Reading an antibody against a bacterial hemoglobin, one variant at a time

The target is a hemoglobin from Pseudomonadota, and the binder is an antibody Fv, a heavy chain paired with a light chain. Structures and binding effects alike are computed here, the latter from the score a model gives each interface, and nothing is measured. Residues are numbered sequentially along each chain.

Target sequence: MKFNLPNALALLLFVLGGCATNSSSTVYEQLGGASKVSEIVDNFVWEIEYDEQILPYFEGANIDRFKQKLSEQICVVTNGPCEYTGDTMQQVHTGMNITEHHFNRTVDLLINAMNKANVPHPLQNKVLKGLAPTRKDMLYL

Starting design: VH: QVKLQQSGAEFVKAGASVKLSCKTSGYNLKIHRLHWVKQSPGQGLEWIGEINQLLGKINYNQKFKGKATLTVDKSSSTAYMHLNSLTSEDSAVYYCTSVRRNGASWGQGTTVTVSS VL: DIELTQSPLSLPVSLGDQASISCTSSQSLLEYNPRPFLHWYLQKPGQSPKLLIYTVSDRSSGVPDRFSGSGSGTDFTLKISRVEAADLGIYFCSQLAKYELTFGGGTKLEIK

Here is the predicted structure of the unmutated complex.
Amino acid sequence: MKFNLPNALALLLFVLGGCATNSSSTVYEQLGGASKVSEIVDNFVWEIEYDEQILPYFEGANIDRFKQKLSEQICVVTNGPCEYTGDTMQQVHTGMNITEHHFNRTVDLLINAMNKANVPHPLQNKVLKGLAPTRKDMLYL
Amino acid sequence: QVKLQQSGAEFVKAGASVKLSCKTSGYNLKIHRLHWVKQSPGQGLEWIGEINQLLGKINYNQKFKGKATLTVDKSSSTAYMHLNSLTSEDSAVYYCTSVRRNGASWGQGTTVTVSS
Amino acid sequence: DIELTQSPLSLPVSLGDQASISCTSSQSLLEYNPRPFLHWYLQKPGQSPKLLIYTVSDRSSGVPDRFSGSGSGTDFTLKISRVEAADLGIYFCSQLAKYELTFGGGTKLEIK
């Protein structure tokens, strides 16, 4: 959290009524860390496998690499301790000609994946908010 | 649209092996799953397993591990099931099936008859 | 590990009767989808199963509207409002909520 004195954390004078620290956990930690992100990504791949509109985008794809890069991306956008090591979203999606309809459908599949992982809706919304800037790097390329 | 054409009936002796085929058309086995199902006389439908080429995985019902081996020839869009060490309990109709969110397609079935 | 239990196992009817077949899942299917992969099939003697209903309640192409599916969570029902001779055979429910395709034990619809 933005309110931590480095040398005075033990001197929480502002908490005379209680020394309960409100340590902010990241959204990544609130999700359940790497284990939960892996579960979400696995569930998302399952949703894609059974979606006849989205699945064709994955013909010839390296699914293990896709899972790894998506896990990194979710970790980064939820303030986890990860670095994204893949190509830019524009580089990945150039030539795919993804429409607004297919983008929205893919978001629905991710929501289903988070529901299957029992992610509370407030946390789901934070994940989606973190991913929202990628929309322009995916559409109509 | 989706069509699943299975190989013909098999009449084999106990202890032998058999390889059944399921040729697909209108269905891309490179990315779609395909299931195999057993139906014994007077019994219901038992799931044997699935081939998932997208993920490079083959999932078996525990009951059929060691009995059935599932493979795909991508160039011919044909799935195969090898059954080994046949006994009379393996006498059944075997189906390949594509189960999708909005539908399902079944092969016509292959009857395997195992004689002592 | 999702198991499907069908009831009844045998359903004797007269032509023109209503028929009702139950399929009960050992786990709720709603946790994965509002419209889960719960399908209904009819198998006639010597034939492969034919899809009647997909995703709980949607009729497959060419299936008459006297067939209807309903249910949610763990409990699902197939109804036939007026049984015809062409409807006789064995009915199966199936589900695919994770990896495994599982089937109910079947219900034989037959003449009294």

How does the starting design sit? In the model, it covers a mostly helical, acidic surface with greasy patches. Heavy R33 (CDR-H1) and R101 (CDR-H3) form salt bridges with target E49 and E47. Heavy L54 and L55 (CDR-H2) pack near target I63, and heavy I31 (CDR-H1) near L55. Light F37 (CDR-L1) and L96 (CDR-L3) rest on target Y50, F37 also touching W46. This design is the first reference.

What if the light chain takes F37Y in CDR-L1 and A97T in CDR-L3, while heavy CDR-H1 takes I31V?
Result: the variant is much less likely to bind, by the model, and the reference stays. In the reference, F37 packs on target W46 and Y50, and I31 on L55 and E59, while A97 sits at the edge. The variant gives no reliable pose, so the contacts cannot say which mutation hurts.

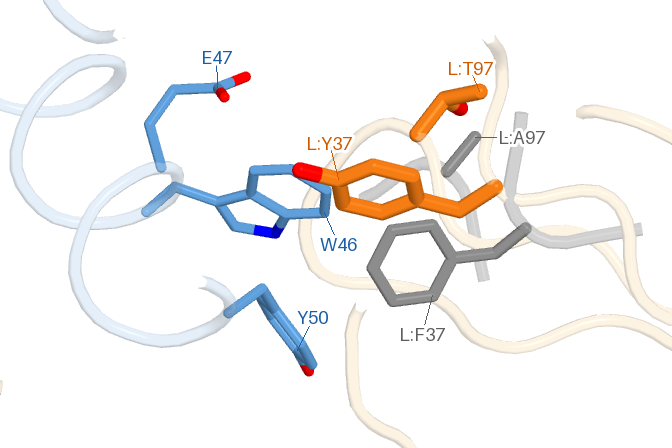
Light F37Y and A97T near target W46, E47 and Y50, with old side chains gray, new ones orange and target residues blue. In every panel, a dashed line is a polar contact in that particular model; the discussion ignores those that don't recur across predictions.

Can heavy R33V in CDR-H1, heavy L55F in CDR-H2 and light L96V in CDR-L3 work together?
Result: predicted affinity rises, and all three mutations carry forward into a new reference. V33 gives up the salt bridge with target E49 but still packs on Y50. F55 reaches V45, E49, L55 and I63, where leucine touched only E49 and I63. V96 touches W46 as well as Y50. The larger aromatic ring at 55 plausibly helps cover this greasy patch, though no variant separates the three.

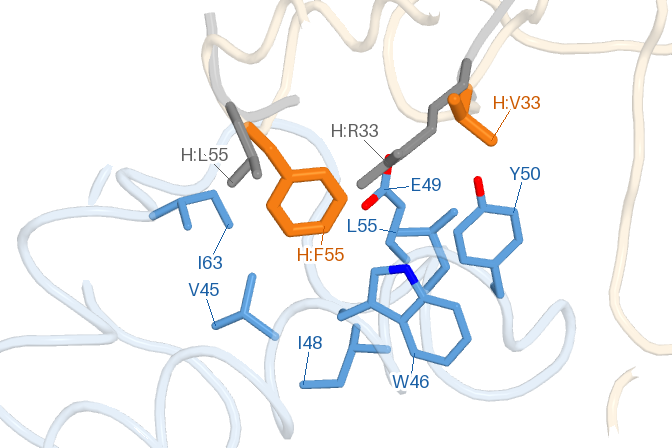
Heavy L55F and R33V beside target V45, W46, I48, E49, Y50, L55 and I63.

Would polar or charged side chains serve on the heavy chain, with N28E in CDR-H1 and F55N in CDR-H2?
Result: this pair is strongly disfavored by the calculation, so the reference stands. N28 had hydrogen-bonded to target E59, and a glutamate there would bring negative charge towards negative charge. F55N swaps an aromatic ring for a small polar group. Both are plausible faults, but without a dependable pose neither can be confirmed.

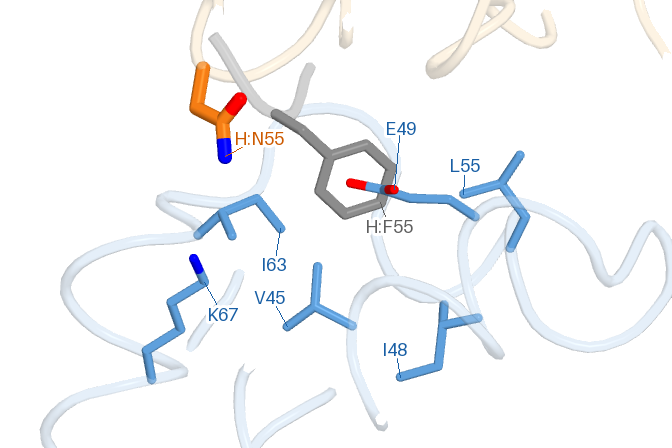
Heavy F55N near target V45, I48, E49, L55, I63 and K67.

What follows from heavy I31L in CDR-H1, heavy R100T in CDR-H3 and light F37M in CDR-L1?
Result: predicted affinity falls sharply, and none of the three is kept. L31 still packs on target L55 but trades E59 for P56, and M37 keeps both W46 and Y50. R100 had a salt bridge with target E52, and T100 manages only a hydrogen bond. Losing that charge pairing is a likely part of the cost, since threonine is neutral.

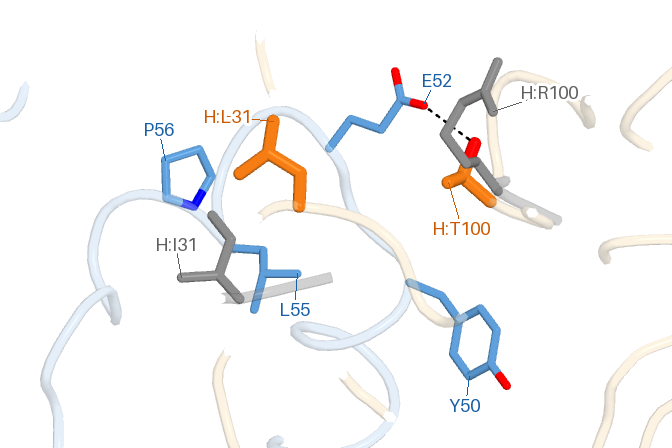
Heavy I31L and R100T near target Y50, E52, L55 and P56, with the old binder laid onto the new pose.

Could greasier side chains replace polar ones, with heavy N28L in CDR-H1, heavy K57L in CDR-H2 and light Y32W in CDR-L1?
Result: the set is predicted to be harmless, about level with the reference, which is retained. The pose shifts. N28's hydrogen bond to target E59 and K57's salt bridge with E49 disappear, while L28 packs on E52, L57 on I63, and W32 on W46 and K116. The new hydrophobic contacts may roughly repay the lost polar ones.

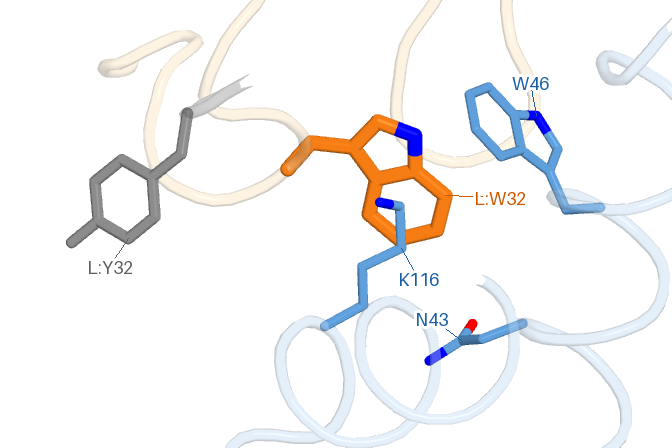
Light Y32W near target N43, W46 and K116, with the old binder laid onto the new pose.

How do heavy V33I and H35F, both in CDR-H1, fare alongside light F37S in CDR-L1?
Result: the variant is less likely to bind, by the model, and the reference is unchanged. I33 loses valine's packing on target Y50, F35 loses histidine's hydrogen bond to Y50, and S37 no longer touches W46. Heavy R100 and R101 gain contacts, evidently not enough. One likely factor is that phenylalanine's side chain cannot hydrogen-bond as histidine's did.

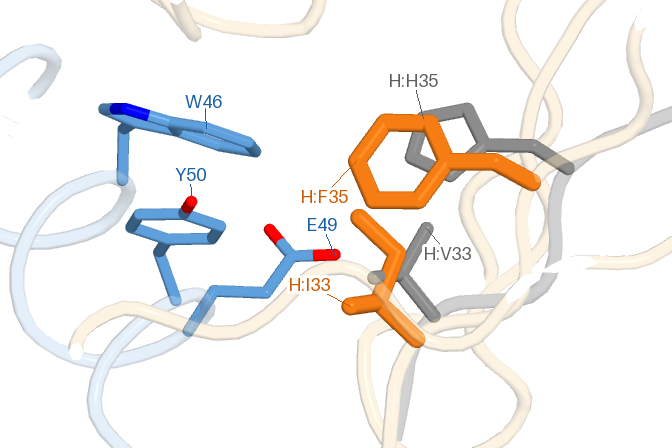
Heavy V33I and H35F near target W46, E49 and Y50.

Does a smaller side chain suffice in CDR-H2, with heavy F55L, while light CDR-L1 takes L30I and F37H?
Result: the combination is predicted to destabilize the complex strongly, and it is set aside. L55 keeps only target V45 of the four residues F55 touched, and H37 keeps W46 but loses Y50. The pose shifts, costing K57's salt bridge with E49, although heavy R101 gains one with D51. Leucine probably covers less of the greasy patch than the ring did.

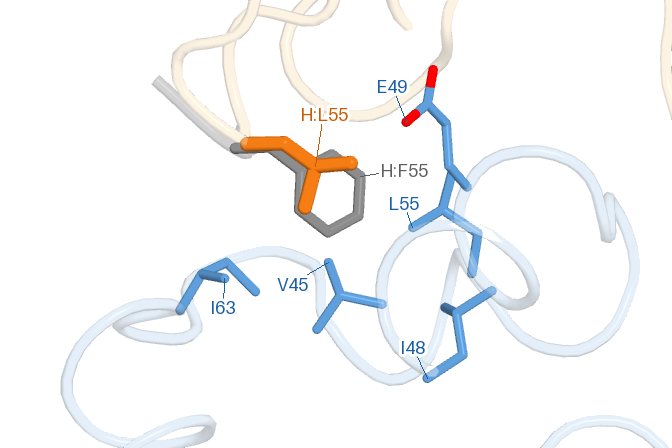
Heavy F55L near target V45, I48, E49, L55 and I63.

If a ring suits position 55, does one suit its neighbor, with heavy L54F in CDR-H2 and light A97I in CDR-L3?
Result: predicted affinity falls, and the reference holds. F54 keeps target F58 and I63 and even adds A61. On the light chain, however, position 97 loses its backbone hydrogen bond to W46, and K98 stops packing on W46. Those losses may outweigh the added packing, but the two mutations are not separated.

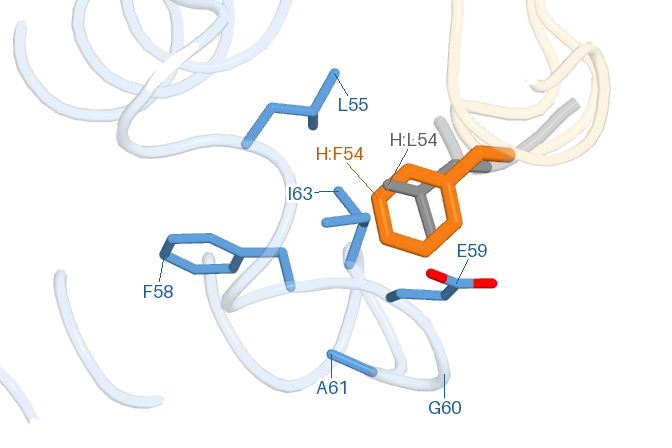
Heavy L54F near target L55, F58, E59, G60, A61 and I63.

And a still larger ring, heavy L54W in CDR-H2, paired with light N33S in CDR-L1?
Result: the pair is predicted to be very harmful, and neither mutation is adopted. W54 gives up target F58 and I63 for L55, perhaps because tryptophan is too bulky for the space leucine fills. S33 loses N33's contacts with R105, D108 and N112, so blame may be shared.

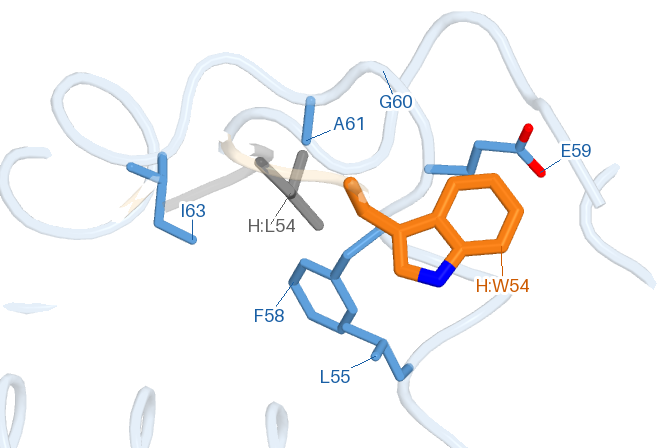
Heavy L54W near target L55, F58, E59, G60, A61 and I63.

What if light N33S in CDR-L1 is joined instead by heavy N52Y in CDR-H2?
Result: the model finds this variant much less likely to bind, and the reference remains. N52 had hydrogen-bonded to target E49 and packed against it. Tyrosine is far larger and may not fit there, but no trustworthy pose emerges to test that idea.

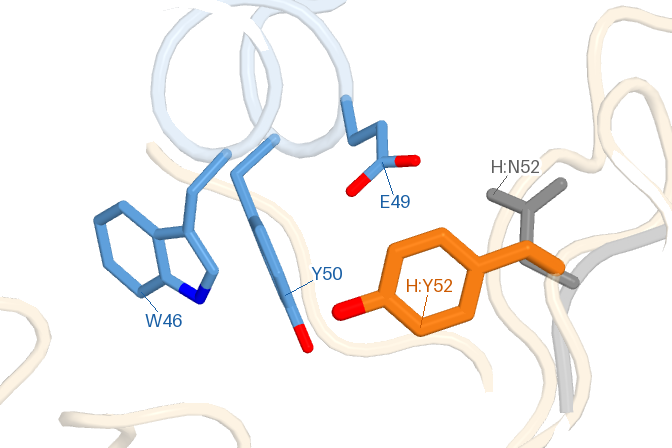
Heavy N52Y near target W46, E49 and Y50.

Can light V96Q in CDR-L3 add a polar contact while the heavy chain takes H35F in CDR-H1 and N102R in CDR-H3?
Result: the set is disfavored by the calculation, and nothing is carried forward. Q96 keeps packing on target W46 and Y50 and gains a hydrogen bond to Y50. F35 packs on Y50 but loses histidine's hydrogen bond. R102 lies close to target R105, and that meeting of two positive charges is a likely drawback.

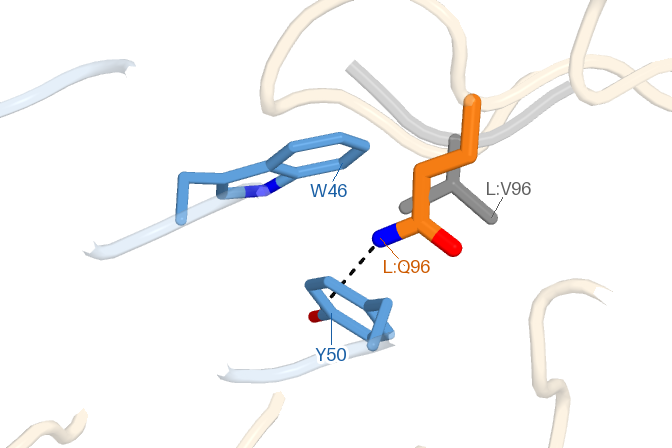
Light V96Q near target W46 and Y50.

Is the charge at heavy 101 needed? R101I in CDR-H3 tests it, together with light P34S in CDR-L1.
Result: predicted affinity drops, and the reference keeps its arginine. R101 had a salt bridge with target E47, whereas I101 only grazes Y50. Uncharged isoleucine cannot pair with that acid, which probably matters more than the relief from nearby R105. P34S changes only marginal contacts, though N33 beside it loses its hydrogen bond to D108.

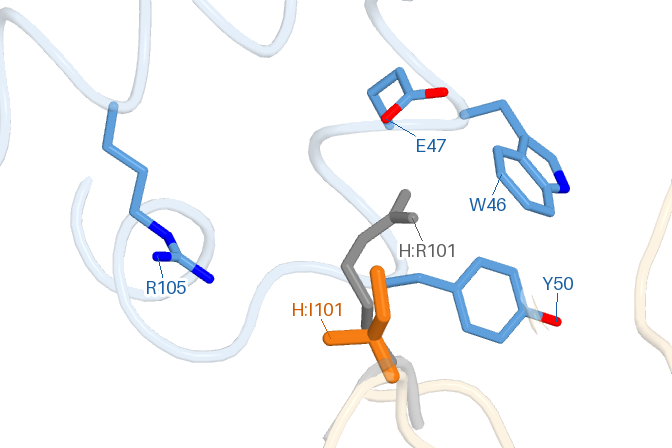
Heavy R101I near target W46, E47, Y50 and R105.

What do three smaller side chains do on the heavy chain: I31T and H35N in CDR-H1, F55V in CDR-H2?
Result: the trio is predicted to be severely harmful, and the reference stays put. T31 keeps target L55 but loses E59, N35 makes no steady contact, and V55 holds only V45. The pose shifts, and K57's salt bridge with E49 goes too. Reduced hydrophobic coverage is a reasonable explanation, shared among the mutations.

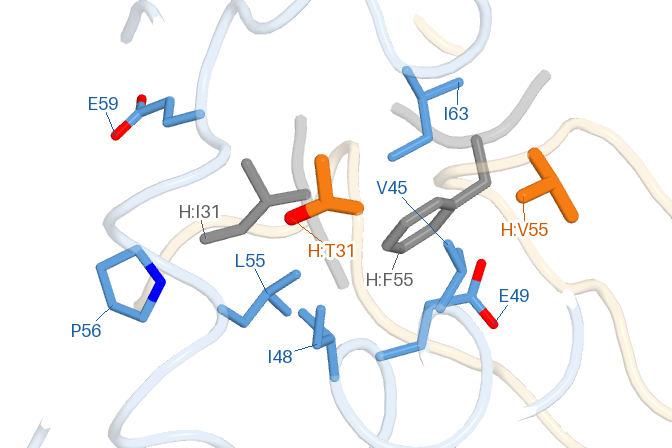
Heavy F55V and I31T near target V45, I48, E49, L55, P56, E59 and I63.

Do small polar side chains suit the two CDR3 loops, with heavy N102S and light A97N?
Result: the pair is predicted to be helpful, and both mutations enter the new reference. S102 hydrogen-bonds to target E52, which N102 only brushed. N97 keeps the backbone hydrogen bond to W46 that A97 made. A small polar group beside an acid is a plausible gain, but the pair is untested apart. N33's hydrogen bond to D108 vanishes here without spoiling the result.

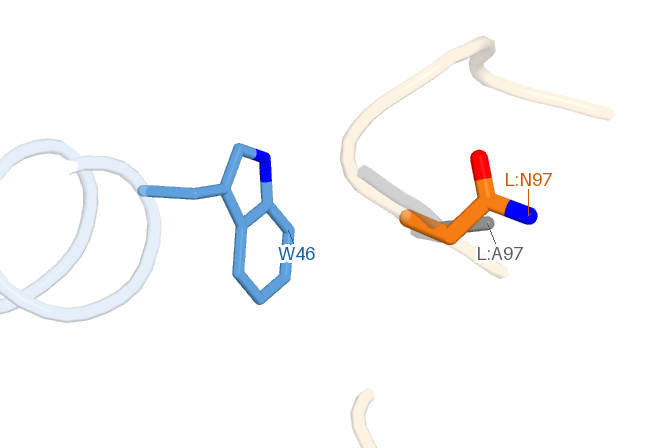
Light A97N near target W46.

Can heavy R100 in CDR-H3 be stripped to glycine, R100G, with light E31Y and F37I in CDR-L1?
Result: predicted affinity falls steeply, and the reference is kept. G100 loses both the packing and the salt bridge with target E52, having no side chain to supply them. I37 still packs on W46 and Y50, and Y31 stays marginal. Heavy N28 and I31 also lose E59.

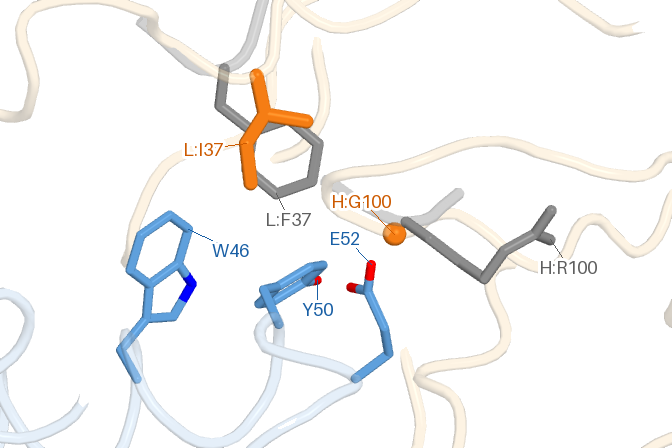
Light F37I and heavy R100G near target W46, Y50 and E52.

The best design overall is therefore the reference carrying heavy R33V, L55F and N102S with light L96V and A97N. The model ranks it far above the starting design.

Final design: VH: QVKLQQSGAEFVKAGASVKLSCKTSGYNLKIHVLHWVKQSPGQGLEWIGEINQLFGKINYNQKFKGKATLTVDKSSSTAYMHLNSLTSEDSAVYYCTSVRRSGASWGQGTTVTVSS VL: DIELTQSPLSLPVSLGDQASISCTSSQSLLEYNPRPFLHWYLQKPGQSPKLLIYTVSDRSSGVPDRFSGSGSGTDFTLKISRVEAADLGIYFCSQVNKYELTFGGGTKLEIK

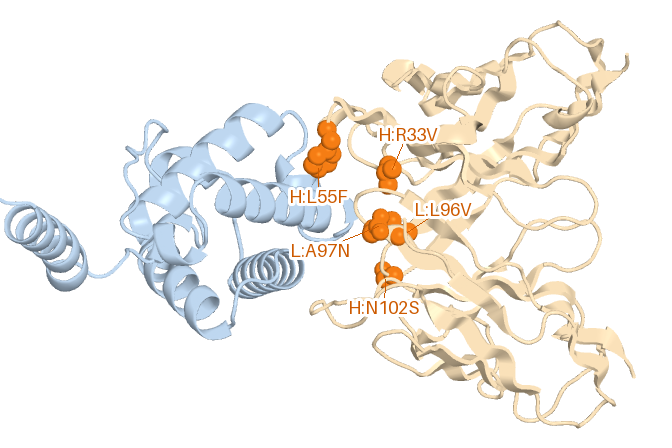
The whole final complex, target pale blue and binder pale orange, with side chains that differ from the start as orange spheres.

What does this target want from a binder? The predictions favor positive charge facing its acids: heavy R100 towards E52 and R101 towards E47. They favor a large aromatic at heavy 55, over V45, L55 and I63, since asparagine, leucine and valine all appear in strongly disfavored variants. Leucine at heavy 54 looks preferable to bigger rings, and histidine at heavy 35 to phenylalanine or asparagine. Light F37 seems worth keeping over W46 and Y50, as no variant replacing it wins. Small polar residues at heavy 102 and light 97 look welcome. Best avoided are acid at heavy 28, extra positive charge near R105, and bulk at heavy 52. Most of these mutations were tried in company, so each lesson is a lean, not a proof.